A binder for this site on glycine cleavage system protein H, from a Planctomycetota bacterium, faced a mixed chemical problem. It had to cover strands bearing a tyrosine and several small side chains, while accommodating the acidic and basic groups scattered around them.

Target sequence: MAGDPPIATPADRHYERTRHVWAHRNADSGRVRIGIDALALESLGELAYVALRATGSSVARGESVGTLEAAKMTSDIATPIAGKIVARNDVVLGDPLAVNREPYGGGWLLELEPSAWEDDAAELVTGSDVAEWAAGEAARIAAEGRLD

Starting antibody Fv: VH: EVKLHQSGAELVNPGASVKISCKAPGYSVTGSLMEWVKQRPGHGLEWIGEIIAKIEYLNYNEKFKDKATFTADTSSNTAYMQLSSLTSDDSAVYYCAKFLFLYWGQGTTVTVSS VL: DIELTQSPSSMYASLGERVTITCKASQDIGKALNWFQQKPGKSPKTLIYHTDKLEDGVPSRFSGSGSGQDYSLIISSLEFEDMGIYYCLQFRTPPFTFGGGTKLELK

The two are predicted to dock like this:
């Protein structure tokens, strides 16, 4: 492999094209976890605080479900899918850097019971389309410099 | 630069309630995190809690959960803190702050008469 | 709750002197720490945010450092306008907590 590791964008989940919030559906439960992808974290840098909407809330696709605080930046978390929030990740609430360390694993933010998964997922990037989309976004972010 | 403007000083009777406002003209008050802080002479600074009104996010310091209530009015872009069942211990200067305490309001002095 | 212990609680210093104020947390706070200056009758003014980042408009004689549980605010060459009370704040874990303050007076 090359000496410079690429910014990871696993193809096994769905990505919102501009806000860089990923959705990963658990096939057994039907529940969906969401988090921030590594490209967004490259722009934001190290997170200092994560604020998340309470469990039990029903949210529409694109609705704000929390904020990420880094340095002098606040970034809105817009859910890529509609549903009911059923869990918040207490690990990242107590240690925001877990998002930076494992954005696709232990750094997940919320878990939702989806209300319109098929329709919402159709609007997201997944599978074989991820690599091209991710390369375009990496080029855009590099051209714009750091967003912090 | 964010400038936070708080309502004016209050002189109130024991047992009453008071409502303190916080505005930031040109900046969304209800769509991002707002912190509330108490300061009494000799007792330093105490965090009361925080709110993001748009997403119904509330986090109270347990010490103040029965004393303070956070609300906001999206149409006026104003955050509020109500203090209830006032006693002399509630006499203090109260601040709002944003960006994890980076910018502070000018403070609102509450004096509970005897 | 995370306790912040500031040292010293008060001090006298001369103009031009290097001043160091420390803030010790009861547990690792991951650099989630701000420093404020407060003058009589005024609201707190942020000097340093996120351990070591200088707020806009704050003189470069102010700096911050630290990690884990141990943090410091440094004034490299004290000026008359630096008199006041200095506070640290941790924002890693609610409830957010402040240090007890350090009163800095001219010798």

All structures and outcomes here came from a computational model and remained untested by experiment. Each chain was numbered sequentially, without an antibody numbering scheme. Binder residues are marked HC (heavy chain) or LC (light chain), and unmarked residues belong to the target. Each mutant was built from, and compared with, the best design so far, called the incumbent.

The first mutant, HC E50M, replaced a CDR-H2 glutamate that packed against target Tyr49 and hydrogen-bonded to it. Predicted binding was essentially unchanged, so the starting design remained the incumbent. Methionine kept the packing without the hydrogen bond. Elsewhere, HC Lys54 gained a salt bridge to Asp76, while HC Leu100 lost touch with Glu69. The hydrogen bond therefore seemed dispensable, or offset by such adjustments.

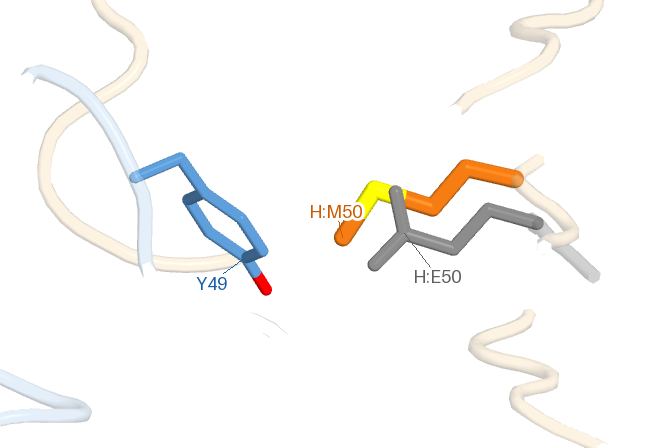
HC E50M beside target Tyr49, with the old side chain in gray, the new one in orange and the target in blue. Throughout, dashed lines are the polar contacts of just the one model drawn; some don't hold up in repeat predictions, and the text doesn't count them.

HC E56D + LC H50Y changed a CDR-H2 glutamate with no stable target contact and a CDR-L2 histidine resting on Ala71. This mutant was superior by the score and became the incumbent. HC Asp56 grazed Arg53, and LC Tyr50 packed against Ala48. A larger ring over a small nonpolar residue and an acid near an arginine were both plausible gains, but their contributions could not be separated.

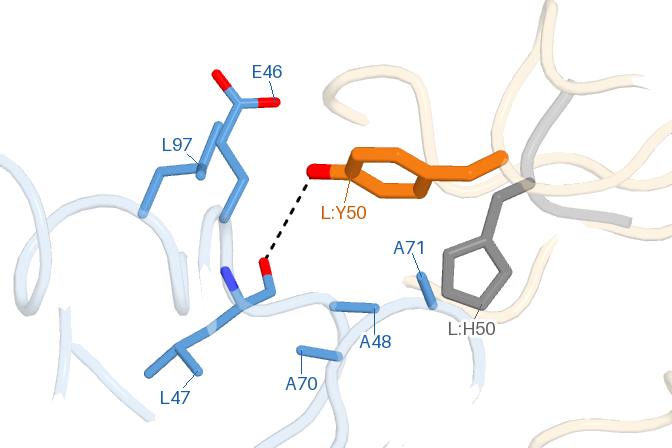
LC H50Y among target Leu47, Ala48, Ala71 and Leu97.

HC S32Q + I55S altered a CDR-H1 serine that only brushed Thr74 and a CDR-H2 isoleucine lying across Ser64, Val65 and Gly66. The pair was predicted to boost binding and was carried forward. The longer HC Gln32 packed on Thr74, while HC Ser55 hydrogen-bonded to Ser64 and still touched Val65. HC Asp56 now formed a salt bridge with Arg53, and HC Tyr57 reached Leu52. A smaller residue may have let CDR-H2 settle closer, although the glutamine could also have contributed.

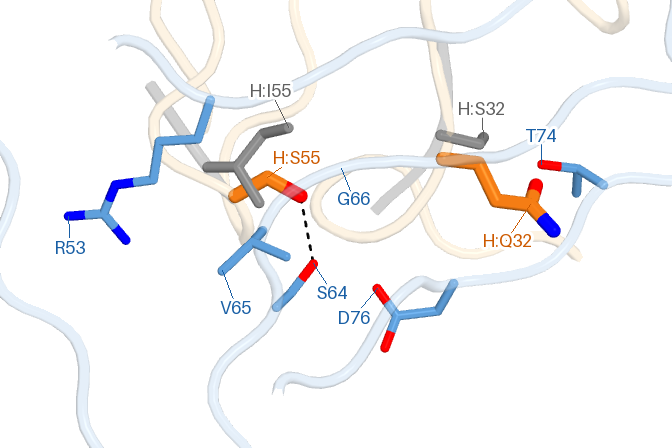
HC I55S and HC S32Q with target Arg53, Ser64, Val65, Gly66 and Thr74.

HC S55T + LC Y49E added a methyl group to the serine bonded to Ser64 and replaced a framework tyrosine packed against Ala71 and Lys72. The mutant was far inferior by the score and was discarded. The model could not place it reliably, leaving no contacts to interpret. Either crowding by threonine or loss of the aromatic surface might have been responsible.

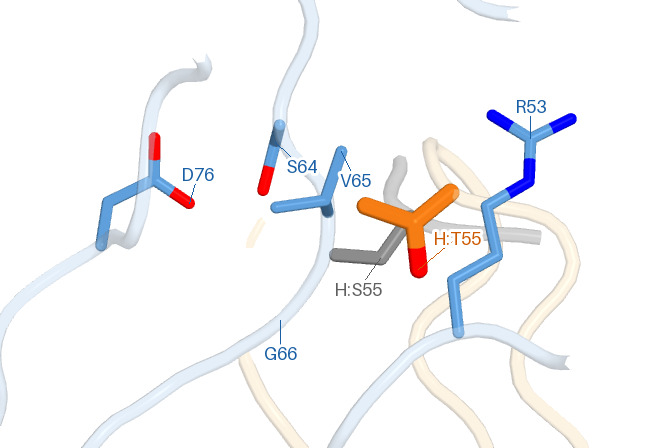
HC S55T near target Arg53, Ser64, Val65 and Gly66.

HC L33N + LC K53V exchanged a CDR-H1 leucine lying against target Tyr49 and Glu69, and a CDR-L2 lysine touching Ala71. Predicted binding diminished sharply, and the incumbent stayed. No trustworthy binding arrangement emerged. Asparagine is polar and probably covered the tyrosine ring less well than leucine, but the shorter valine could not be ruled out as the cause.

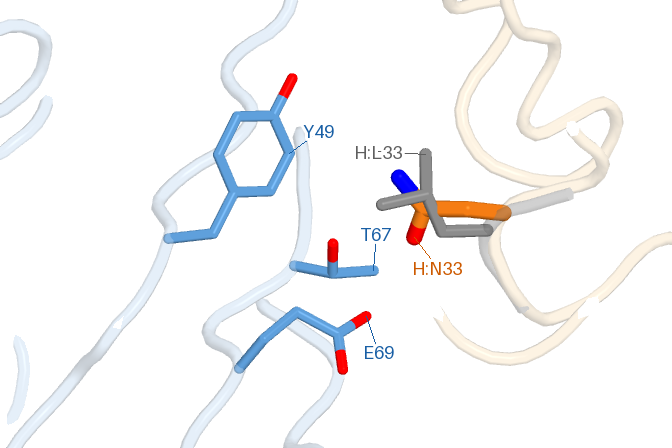
HC L33N next to target Tyr49, Thr67 and Glu69.

HC S55I + LC F96Y restored isoleucine in place of the serine bonded to Ser64 and added a hydroxyl to a CDR-L3 phenylalanine packed on target Tyr49. The combination was predicted to impair binding severely and was dropped. HC Ile55 contacted Ala51, Ser64 and Gly66 without the hydrogen bond, and LC Tyr96 scarcely reached target Tyr49. The salt bridges to Arg53 and Asp76 disappeared, as did HC Ile52's contact with Thr67. Both mutations may have disturbed the fit.

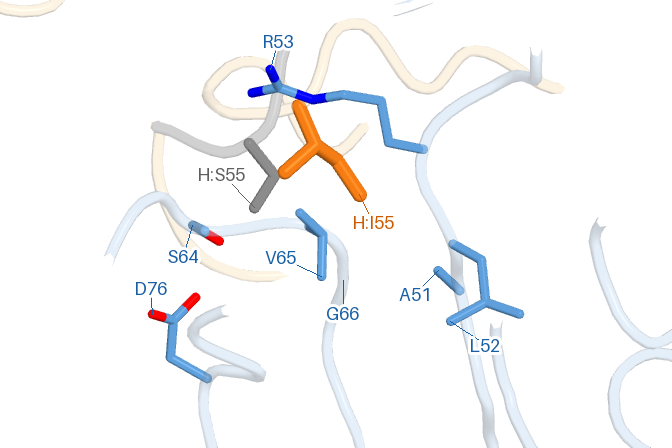
HC S55I with target Ala51, Arg53, Ser64, Gly66 and Asp76.

HC E50F returned to the glutamate that packed on and hydrogen-bonded to target Tyr49. This mutant was predicted to bind much more weakly and was set aside. Phenylalanine still touched the tyrosine, but HC Tyr57 lost its hydrogen bond to that residue and HC Asp56 lost its salt bridge. Since flexible methionine had been tolerated earlier, the rigid ring's bulk was a likelier cause than the missing carboxylate.

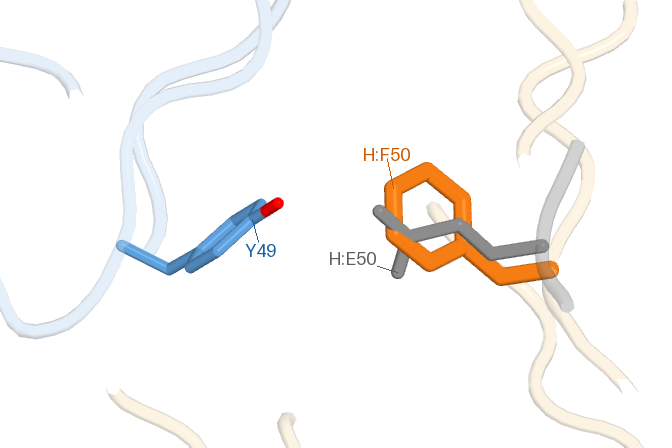
HC E50F beside target Tyr49.

HC I52Y enlarged a CDR-H2 residue that rested on Thr67. It was predicted to improve binding and became the incumbent. The tyrosine covered Gly66 as well as Thr67 and hydrogen-bonded to Asp76, against which HC Lys54 now also packed. Glycine has no side chain, so it probably left room for a flat ring whose hydroxyl could reach the acid. These gains apparently outweighed losing the HC Ser55 hydrogen bond to Ser64 and the LC Lys53 contact with Ala71.

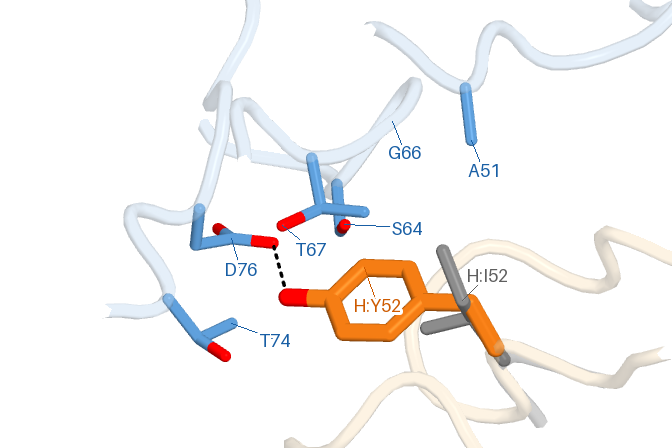
HC I52Y with target Gly66, Thr67, Thr74 and Asp76.

HC Y57M + Y103T removed two tyrosines. The first, in CDR-H2, hydrogen-bonded to target Tyr49 and packed on Ala51 and Leu52, while the second, in CDR-H3, only skimmed Lys72. The mutant was inferior by the score and was not kept. HC Met57 retained only Ala51, HC Thr103 made no lasting contact, and the salt bridge to Arg53 vanished. HC Phe99 took over the contacts of HC Leu100 with target Tyr49 and Glu69. The loss of HC Tyr57's hydroxyl and broad ring was a plausible explanation, though it was not tested alone.

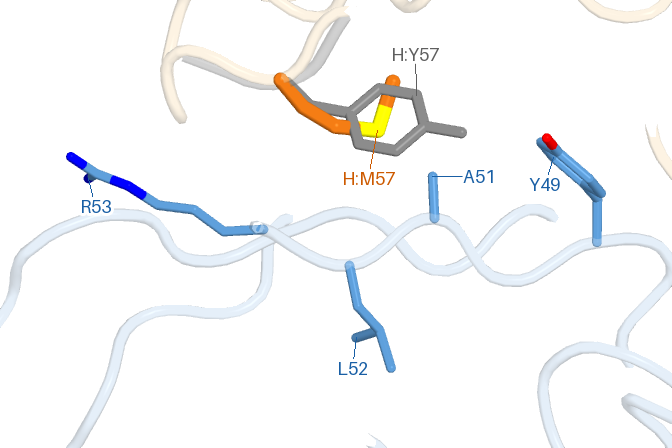
HC Y57M near target Tyr49, Ala51, Leu52 and Arg53.

HC D56E + LC E55W changed two salt-bridging acids, one paired with Arg53 and the other, in CDR-L2, with Lys72. Predicted binding was greatly diminished, so the incumbent stood. The antibody shifted on the target, with HC Glu56 making no consistent contact and LC Trp55 just grazing Glu69. HC Leu102 left Lys72, and the salt bridge between LC Arg92 and Asp95 broke. Losing both original charge pairs may have unseated the complex.

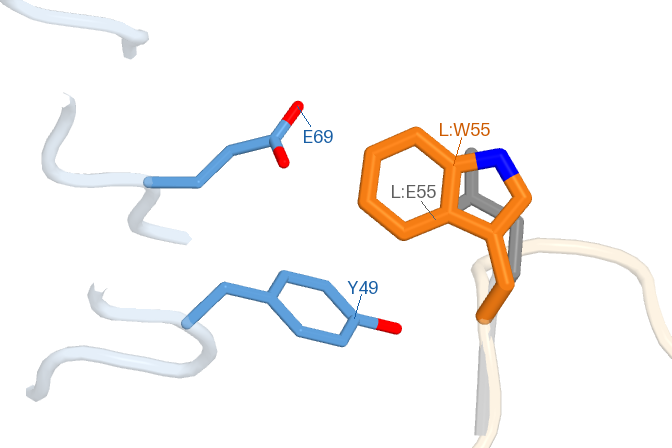
LC E55W with target Tyr49 and Glu69, the incumbent overlaid on the mutant's pose.

LC E55Y changed only the glutamate paired with Lys72. It was predicted to bind far more weakly and was rejected. The model found no dependable placement for it. As a single mutation, it showed the importance of this position, probably because a bulky neutral ring could not substitute for a carboxylate beside the lysine.

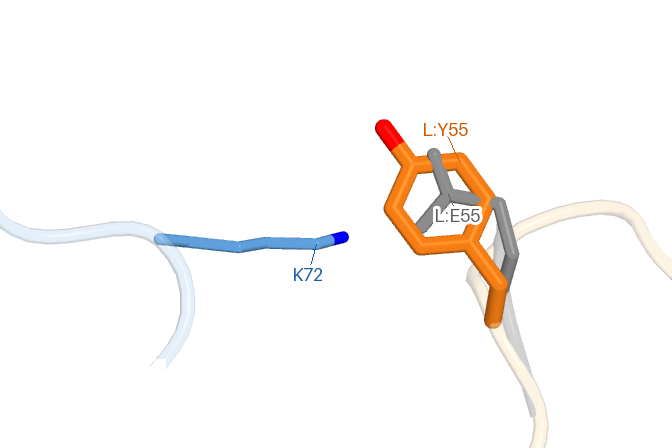
LC E55Y beside target Lys72, the mutant overlaid on the incumbent's pose.

HC S55Y + LC D56E enlarged the serine that touched Ser64 and Val65 and made a backbone hydrogen bond with Arg53. It also lengthened the second CDR-L2 acid paired with Lys72. The mutant proved far inferior by the score and was left behind. Its position on the target was too uncertain to read. Tyrosine may have crowded the strand, or the longer acid may have spoiled the salt bridge geometry.

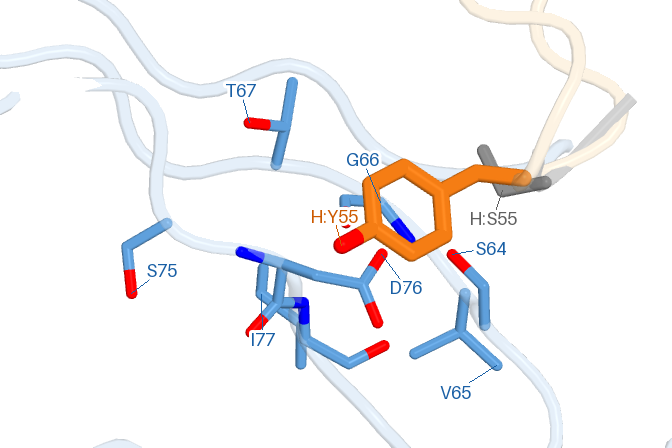
HC S55Y near target Ser64, Val65, Gly66 and Asp76, the mutant overlaid on the incumbent's pose.

LC Y49L + E55L put leucines in place of the tyrosine against Ala71 and Lys72 and the glutamate paired with Lys72. This was predicted to impair binding greatly, and the incumbent was retained. LC Leu49 kept only Lys72, LC Leu55 hardly touched it, and HC Leu102 lost it. New packing on Thr74 and Ala48 did not compensate. As with tryptophan and tyrosine at LC position 55, the missing negative charge was a likely contributor.

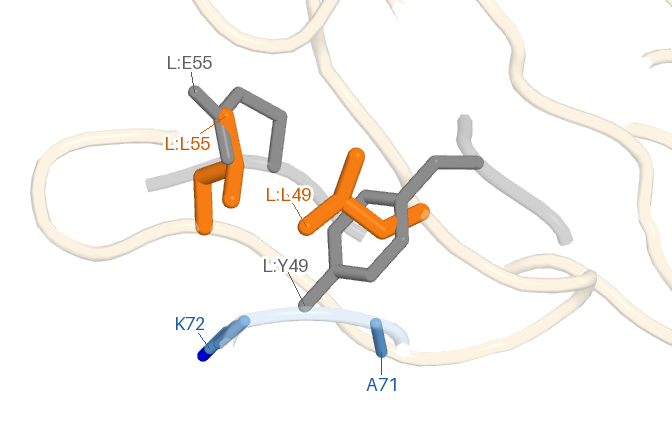
LC Y49L and LC E55L with target Ala71 and Lys72.

LC F91L shrank a CDR-L3 phenylalanine in only faint contact with target Ala48 and Tyr49. It was predicted to bind more weakly and was not adopted. Leucine made the same faint contacts, and HC Phe99 gained one with Thr74, so the contacts did not explain the decline.

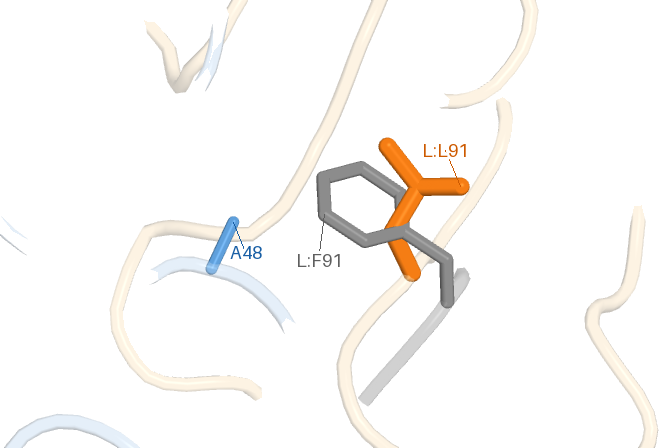
LC F91L beside target Ala48.

The best design overall carried HC S32Q + I52Y + I55S + E56D and LC H50Y. It was far superior to the starting design by the score, and its interface was modelled with confidence.

Final antibody Fv: VH: EVKLHQSGAELVNPGASVKISCKAPGYSVTGQLMEWVKQRPGHGLEWIGEIYAKSDYLNYNEKFKDKATFTADTSSNTAYMQLSSLTSDDSAVYYCAKFLFLYWGQGTTVTVSS VL: DIELTQSPSSMYASLGERVTITCKASQDIGKALNWFQQKPGKSPKTLIYYTDKLEDGVPSRFSGSGSGQDYSLIISSLEFEDMGIYYCLQFRTPPFTFGGGTKLELK

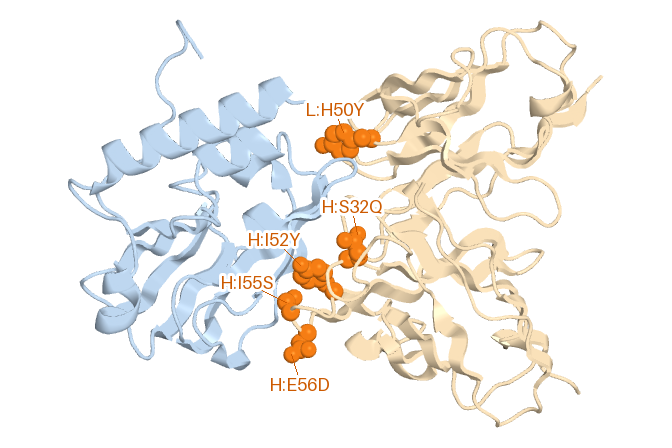
The whole final complex, with the target in pale blue, the binder in pale orange and side chains differing from the start as orange spheres.

Taken together, the predictions favored enclosing target Tyr49 with nonpolar side chains, namely HC Leu33, HC Leu100, LC Pro94 and LC Phe96, plus hydrogen bonds from HC Tyr57 and HC Glu50. Methionine was tolerated in place of that glutamate, but phenylalanine was not. Along the neighboring strands, they favored HC Tyr52 covering Gly66 and Thr67 and bonding to Asp76. Small HC Ser55, short acidic HC Asp56, HC Gln32 and LC Tyr50 also belonged to the preferred design, though each was tested only in combination.

Charge pairing completed the modelled interface: LC Glu55 and LC Asp56 met Lys72, HC Asp56 met Arg53, HC Lys54 met Asp76, and LC Arg92 met Asp95. The clearest changes to avoid were a neutral, bulky residue at LC position 55, a rigid ring at HC position 50, and leucine in place of LC Phe91. With less certainty, the predictions also argued against enlarging HC Ser55 or removing the rings of HC Tyr57 and LC Tyr49.